The nanobody in this study covered a patch of Hfq, an RNA chaperone, from *Caballeronia hypogeia*. The patch took in the end of a helix, neighbouring strands and a stretch of the C-terminal tail.

Hfq sequence: MNQSYADIQSEFLRTLVEKQTPIWVFLVNGIKLTGVVASFDQYVLSIHSPSGTQIVYKNAVSTVIEQHIRPGRNTPR

Starting nanobody: QVQLVESGGGLVQAGGSLRLSCGASGTTETLFPMGWYRQASGKQRELVASIFSTGTTVYADSVKGRFTISRDNAKNTVYLQMNSLKPEDTAVYYCKALLYLGDEWYRYWGQGTQVTVSS

A model of the two together, with the target as the first chain:
């Protein structure tokens, strides 16, 4: 057993980076951020959005949720 | 109407190089991020490289050191320089872009360009 429990967060974040999918990040202070995870390490996430790049400290995060993405017009199947 | 058009694919010998281009039209908004995915026959589509409008890049481990992604924000165009090509790089390469508009994220795919690396 278990190092797999310690890896759940990393596995989820790694998947988000591979998918390049938008997320909501809910901070413990009530602020909500959106963007794409470019990278992460033990302490921080690098979140990129059109408004800029944010380093988000993991200890300030309450929840991370994958956001719905709409297919754009003229999207191939 | 946003459209992504890839170019630069083809047949090349192992060890060779190719440069892919993907131009976006139909929007004045900065697309974010833009990147390349590839799909080999019988496999799932996978990330190859992605670049953010800030210049930050993400690469798949299998291509680090061999591929370089770059971006011209003024043209909403991304380039993928592929060096030291291997037969396992053979795939259809798709350009992907995201647009954040009206509190919604939209995803666009190109139609794909074939890259074939012969031994």

Residues are numbered sequentially along each chain, without an antibody scheme. Target residues are labelled as Hfq's, and all others belong to the nanobody. Every structure and every change in binding was a computed prediction, unconfirmed by experiment. Each mutant was built on and compared with the working design, the best so far, and its mutations were dropped unless described as kept.

## Mutant 1: positions 52 and 98

Phenylalanine 52 to tyrosine, with leucine 98 to serine, was expected to hurt badly. Phe52 in CDR2 had rested on Hfq's Val36, Ala38 and His48, and Leu98 in CDR3 on Hfq's Pro22. The mutant could not be placed reliably, but adding hydroxyls at two largely nonpolar contacts may have been costly.

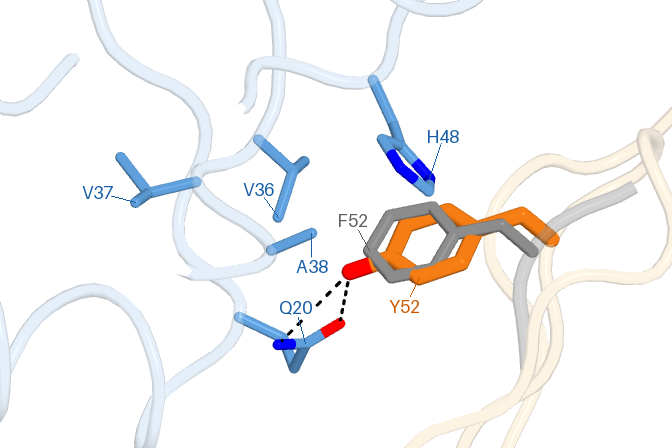
Phenylalanine 52 to tyrosine near Hfq's Val36, Ala38 and His48, with the old side chain gray, the new one orange and target residues blue. Each close-up shows one of several predicted models, with close polar atoms joined by dashes; the text counts only contacts that most of the models share.

## Mutant 2: positions 98 and 104

Changing leucine 98 to alanine and glutamate 104 to serine had a negative predicted effect. Alanine no longer reached Hfq's Pro22, and serine, in CDR3, gave up glutamate's salt bridge to Hfq's Arg70. Lys96 also lost a hydrogen bond to the backbone of Hfq's Lys19. Either shortened side chain could have been responsible.

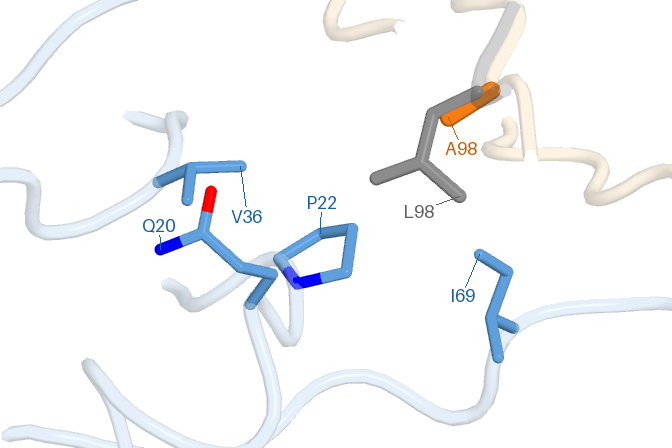
Leucine 98 to alanine beside Hfq's Gln20 and Pro22.

## Mutant 3: positions 56 and 105

With threonine 56 to phenylalanine and tryptophan 105 to valine, the nanobody was less likely to bind, by the model. Thr56 in CDR2 had touched Hfq's His48. Trp105 in CDR3 had spanned Hfq's Pro22, Gly35, Val36, Pro50 and Gln67 and hydrogen-bonded to its Thr34. No dependable pose emerged, though valine seemed too small to replace that broad ring.

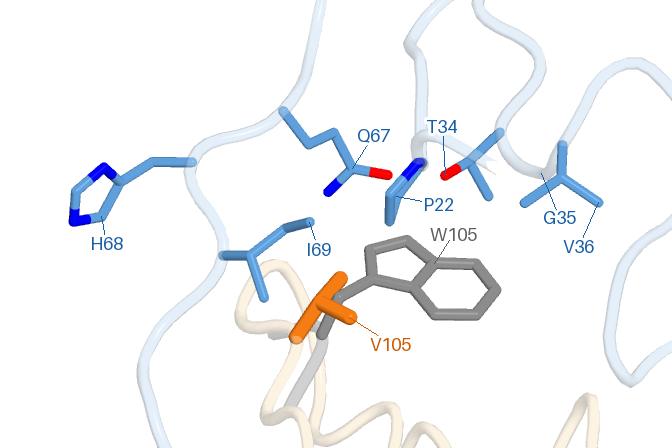
Tryptophan 105 to valine among Hfq's Pro22, Thr34, Val36 and Gln67.

## Mutant 4: positions 54 and 108

Threonine 54 to serine and tyrosine 108 to tryptophan were together expected to help. In CDR2, threonine had only grazed Hfq's His48, whereas serine hydrogen-bonded to it. In CDR3, tryptophan preserved the packing on Hfq's Gly72 and added a hydrogen bond to its backbone. Trp105 also gained one to Hfq's Gln67. Both mutations were kept.

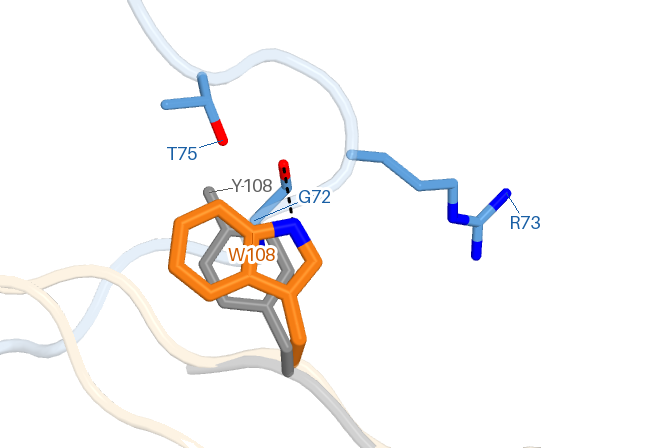
Tyrosine 108 to tryptophan near Hfq's Gly72, Arg73 and Thr75.

## Mutant 5: positions 26 and 100

Glycine 26 to proline, with tyrosine 100 to histidine, left predicted binding about the same. Position 26 in CDR1 made no lasting target contact either way. In CDR3, histidine retained tyrosine's contact with Hfq's Pro50 but not with its Thr34, and Trp105 lost the bond to Hfq's Gln67. A smaller ring was apparently tolerable.

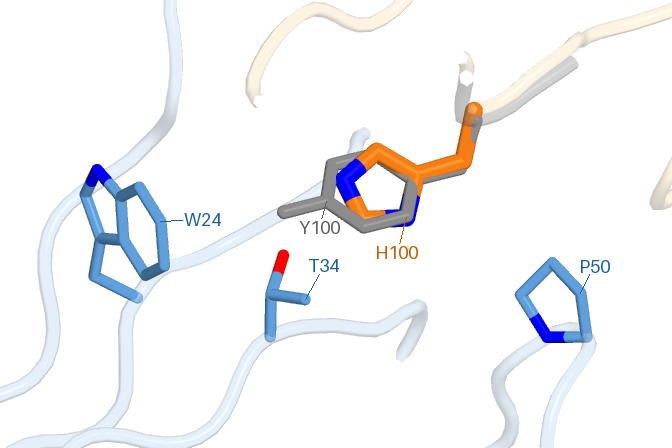
Tyrosine 100 to histidine beside Hfq's Thr34 and Pro50.

## Mutant 6: positions 33 and 104

The predicted effect of proline 33 to leucine and glutamate 104 to aspartate was positive. In CDR1, leucine packed against Hfq's Gln20, which proline had scarcely reached. Glutamate had by then been touching Hfq's Arg70 without a salt bridge, and the shorter aspartate restored one. Phe32 also gained contact with Hfq's Val36. The pair joined the working design, their separate contributions unknown.

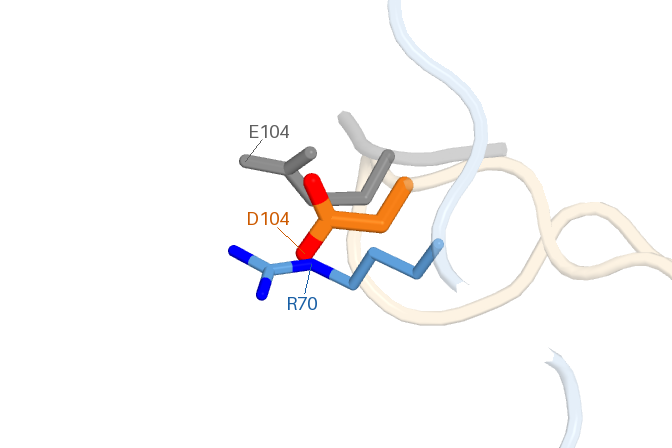
Glutamate 104 to aspartate beside Hfq's Arg70.

## Mutant 7: positions 50 and 98

Serine 50 to glycine plus leucine 98 to histidine made binding far less likely, by the model. Histidine still met Hfq's Pro22, though with a more polar surface. Glycine removed the CDR2 serine's hydrogen bond to Hfq's Gln20. Phe52 and Val58 both lost Hfq's Ala38, suggesting that this side of the interface had loosened.

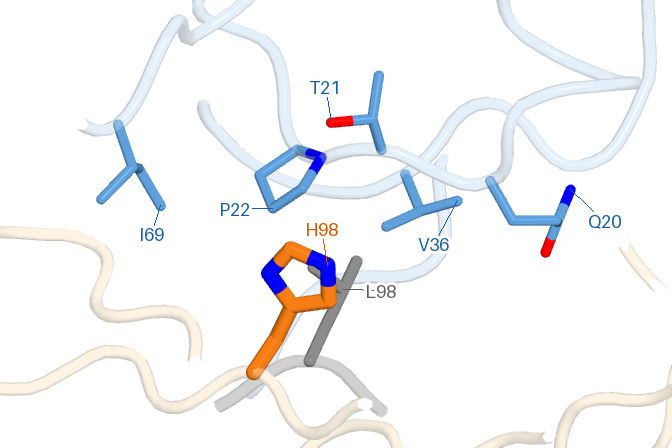
Leucine 98 to histidine near Hfq's Gln20, Pro22 and Val36.

## Mutant 8: positions 104 and 108

Reverting aspartate 104 to glutamate and tryptophan 108 to tyrosine was expected to make little difference. Glutamate disengaged from Hfq's Arg70, as did the backbones of Trp105 and Arg107, while tyrosine touched Hfq's Pro76 instead of its Gly72. These losses did not explain the neutral result, which cautioned against crediting the earlier gains to Asp104 and Trp108 alone.

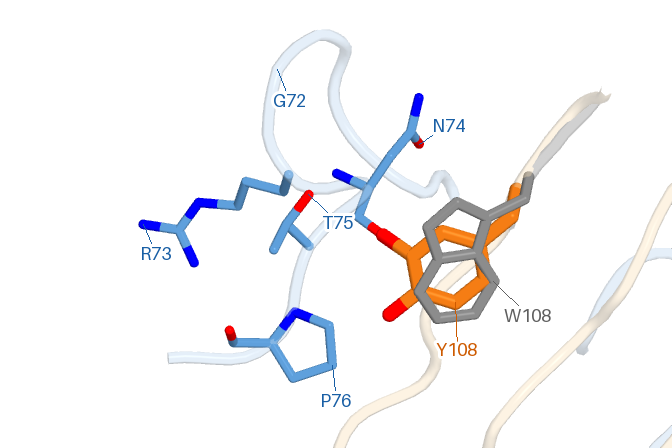
Tryptophan 108 to tyrosine along Hfq's Gly72 to Pro76.

## Mutant 9: positions 32 and 58

Phenylalanine 32 to tyrosine and valine 58 to isoleucine had a strongly negative predicted effect. In CDR1, tyrosine retained the packing on Hfq's Val36, His48, Ser49 and Pro50 and added hydrogen bonding to that histidine. Isoleucine, in CDR2, still touched Hfq's Ala38. However, Phe52 lost that alanine, and Ser50 stopped packing on Hfq's Gln20. The extra bulk may have displaced neighbours, outweighing the new bonding.

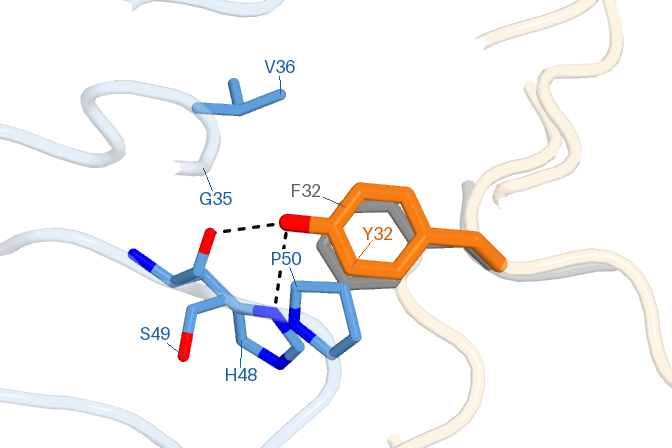
Phenylalanine 32 to tyrosine against Hfq's Val36, His48, Ser49 and Pro50.

## Mutant 10: positions 100 and 107

After tyrosine 100 to tryptophan and arginine 107 to lysine, the nanobody was about as likely to bind, by the model. Tryptophan reached Hfq's Thr34 as well as its Pro50. Lysine, in CDR3, lost arginine's packing on Hfq's Ile69 but maintained the backbone hydrogen bonds to its Arg70 and Gly72. The gain and loss may have cancelled.

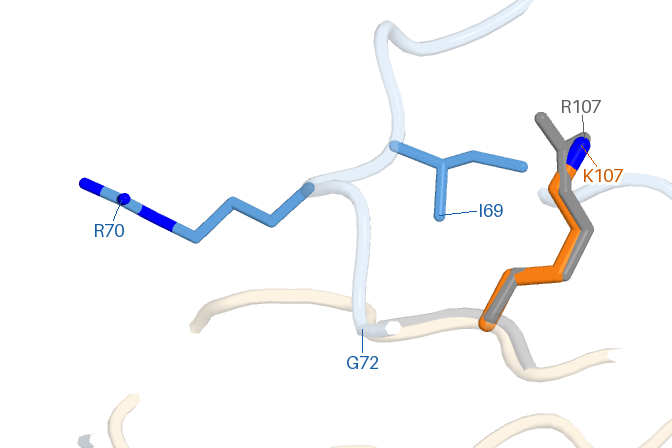
Arginine 107 to lysine beside Hfq's Ile69, Arg70 and Gly72.

## Mutant 11: positions 58 and 107

Valine 58 to histidine, alongside arginine 107 to leucine, was expected to hurt. Histidine left Hfq's Ala38 for its Val17, and leucine held the backbone bonds but lost Hfq's Ile69. Ser50 and Phe52 shed the same contacts as with isoleucine 58, hinting that this position had little spare room.

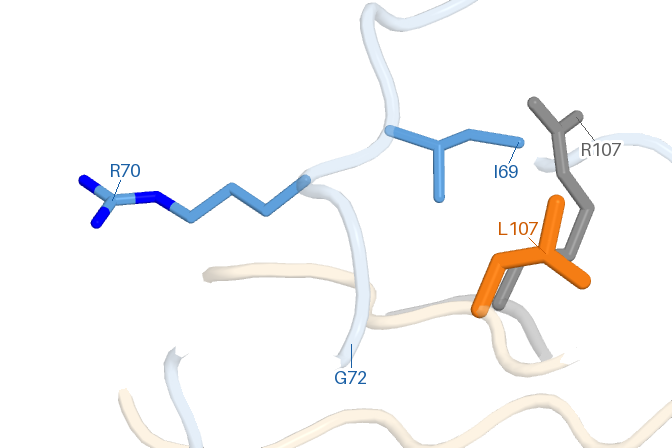
Arginine 107 to leucine near Hfq's Ile69, Arg70 and Gly72.

## Mutant 12: positions 32 and 104

The predicted effect was negative for phenylalanine 32 to histidine with aspartate 104 to tyrosine. Histidine touched only Hfq's Pro50, abandoning its Val36, His48 and Ser49. Tyrosine replaced the salt bridge to Hfq's Arg70 with a hydrogen bond. New contacts from Leu33 and Leu101 apparently did not compensate.

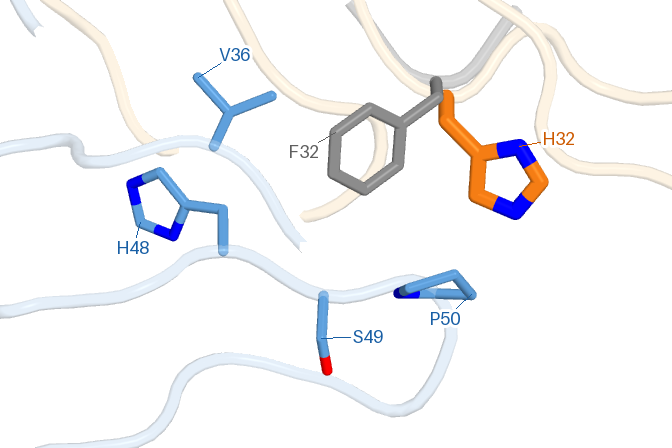
Phenylalanine 32 to histidine near Hfq's Val36, His48 and Pro50.

## Mutant 13: positions 106 and 107

Tyrosine 106 to glutamate and arginine 107 to lysine left the nanobody less likely to bind, by the model. The CDR3 tyrosine had lain against Hfq's Arg70 and Gly72, whereas glutamate only brushed its Ile69. Asp104's salt bridge and the backbone bonds from positions 105 and 107 to Hfq's Arg70 vanished. Since lysine had been tolerated in mutant 10, losing the ring was the likelier cause.

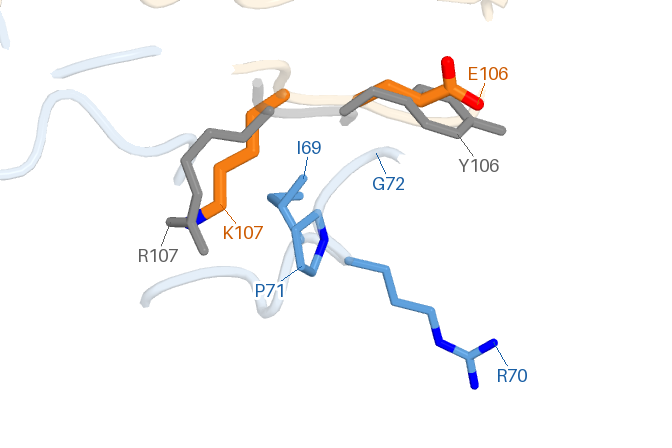
Tyrosine 106 to glutamate and arginine 107 to lysine along Hfq's Ile69 to Gly72.

## Mutant 14: positions 33 and 104

Leucine 33 to valine with aspartate 104 to threonine was expected to hurt. The shorter valine hardly reached Hfq's Gln20, and uncharged threonine touched Hfq's Arg70 without a salt bridge. Trp108 also lost its bond to Hfq's Gly72. Any of these might have contributed.

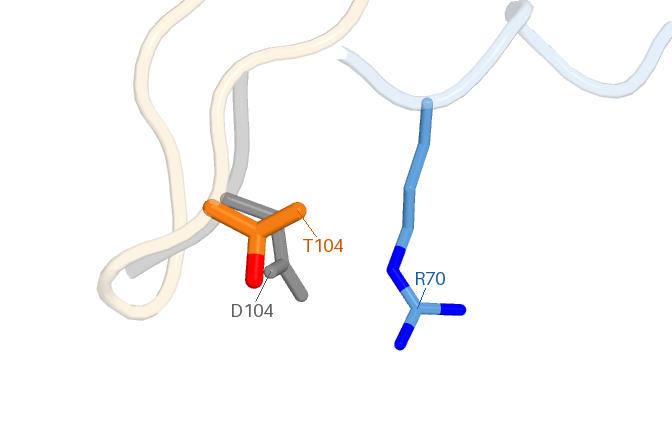
Aspartate 104 to threonine beside Hfq's Arg70.

## Mutant 15: positions 33 and 107

Leucine 33 to isoleucine and arginine 107 to glutamine gave a negative predicted effect. Glutamine preserved arginine's contacts, but isoleucine packed on Hfq's Val36 instead of its Gln20. Lys96 lost a bond to that glutamine's backbone, and Trp105 lost Hfq's Pro50. As with valine, branching near the backbone may have suited position 33 poorly.

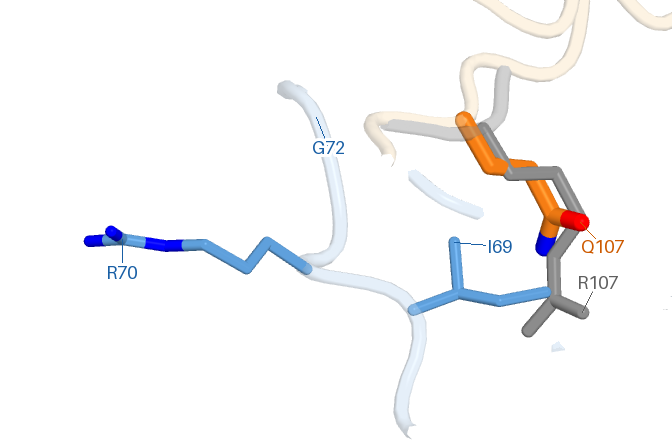
Arginine 107 to glutamine near Hfq's Ile69, Arg70 and Gly72.

## Mutant 16: positions 30 and 100

Threonine 30 to isoleucine and tyrosine 100 to tryptophan made binding more likely, by the model. Position 30 in CDR1 had no persistent target contact before or after, while tryptophan again added Hfq's Thr34. Trp105 regained its bond to Hfq's Gln67, and Tyr106 reached Hfq's Asn74 and Thr75, although Leu33 lost Hfq's Gln20 and Trp108 its bond to Hfq's Gly72. Tryptophan 100 had been neutral alongside lysine 107, so the credit remained uncertain. Both mutations were kept.

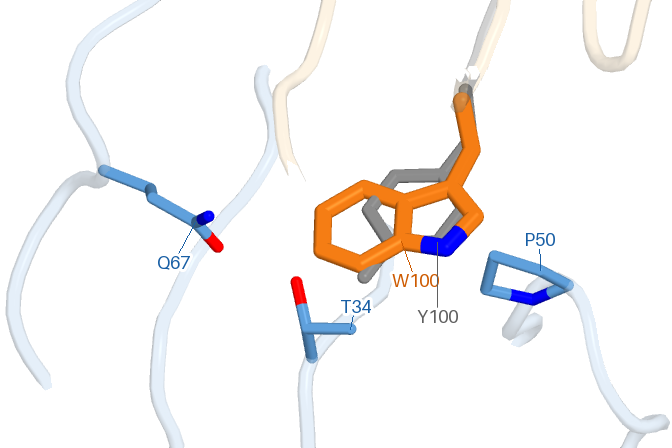
Tyrosine 100 to tryptophan near Hfq's Thr34, Pro50 and Gln67.

## Mutant 17: positions 50 and 105

Serine 50 to arginine with tryptophan 105 to glutamine was expected to hurt severely. No reliable pose was found. Arginine may have been too large for serine's place against Hfq's Gln20, and glutamine lacked the ring that had covered Hfq's Pro22 and Pro50.

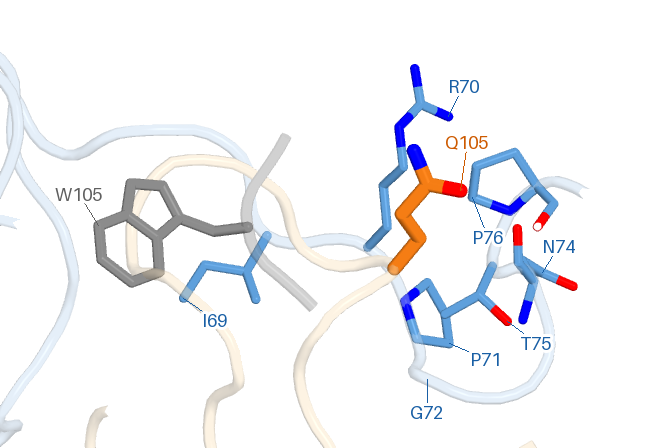
Tryptophan 105 to glutamine, laid onto the earlier design's pose, near Hfq's Ile69 to Gly72.

## What the predictions favored

Mutant 16 was the best overall, carrying Ile30, Leu33, Ser54, Trp100, Asp104 and Trp108. By the model, it was far more likely to bind than the starting nanobody, and its interface was predicted with confidence.

Final nanobody: QVQLVESGGGLVQAGGSLRLSCGASGTTEILFLMGWYRQASGKQRELVASIFSSGTTVYADSVKGRFTISRDNAKNTVYLQMNSLKPEDTAVYYCKALLWLGDDWYRWWGQGTQVTVSS

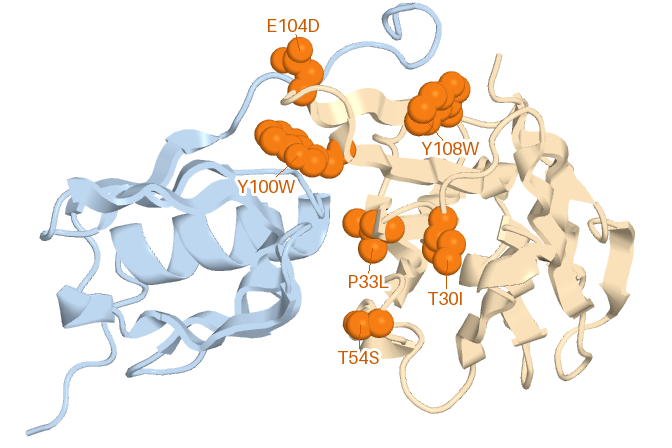
The final complex, with Hfq pale blue, the nanobody pale orange and the changed side chains as orange spheres.

Because mutations came in pairs, preferences at single positions were inferences. On Hfq's strands and adjoining loops, the predictions favored large, mostly nonpolar side chains: Phe32 and Phe52 around its Val36 and His48, and Leu98 and Trp105 over its Pro22. Beside Hfq's Gln20 and Ala38, they favored a small hydrogen-bonding Ser50 and a compact Val58. Along Hfq's tail, they favored an acid at 104 facing its Arg70, a ring at 106 and backbone pairing through 105 and 107. Position 100 accepted several aromatic rings.

The changes to avoid were shrinking the nonpolar anchors or making them more polar, enlarging positions 50 and 58, putting valine or isoleucine at 33, and removing the charge at 104.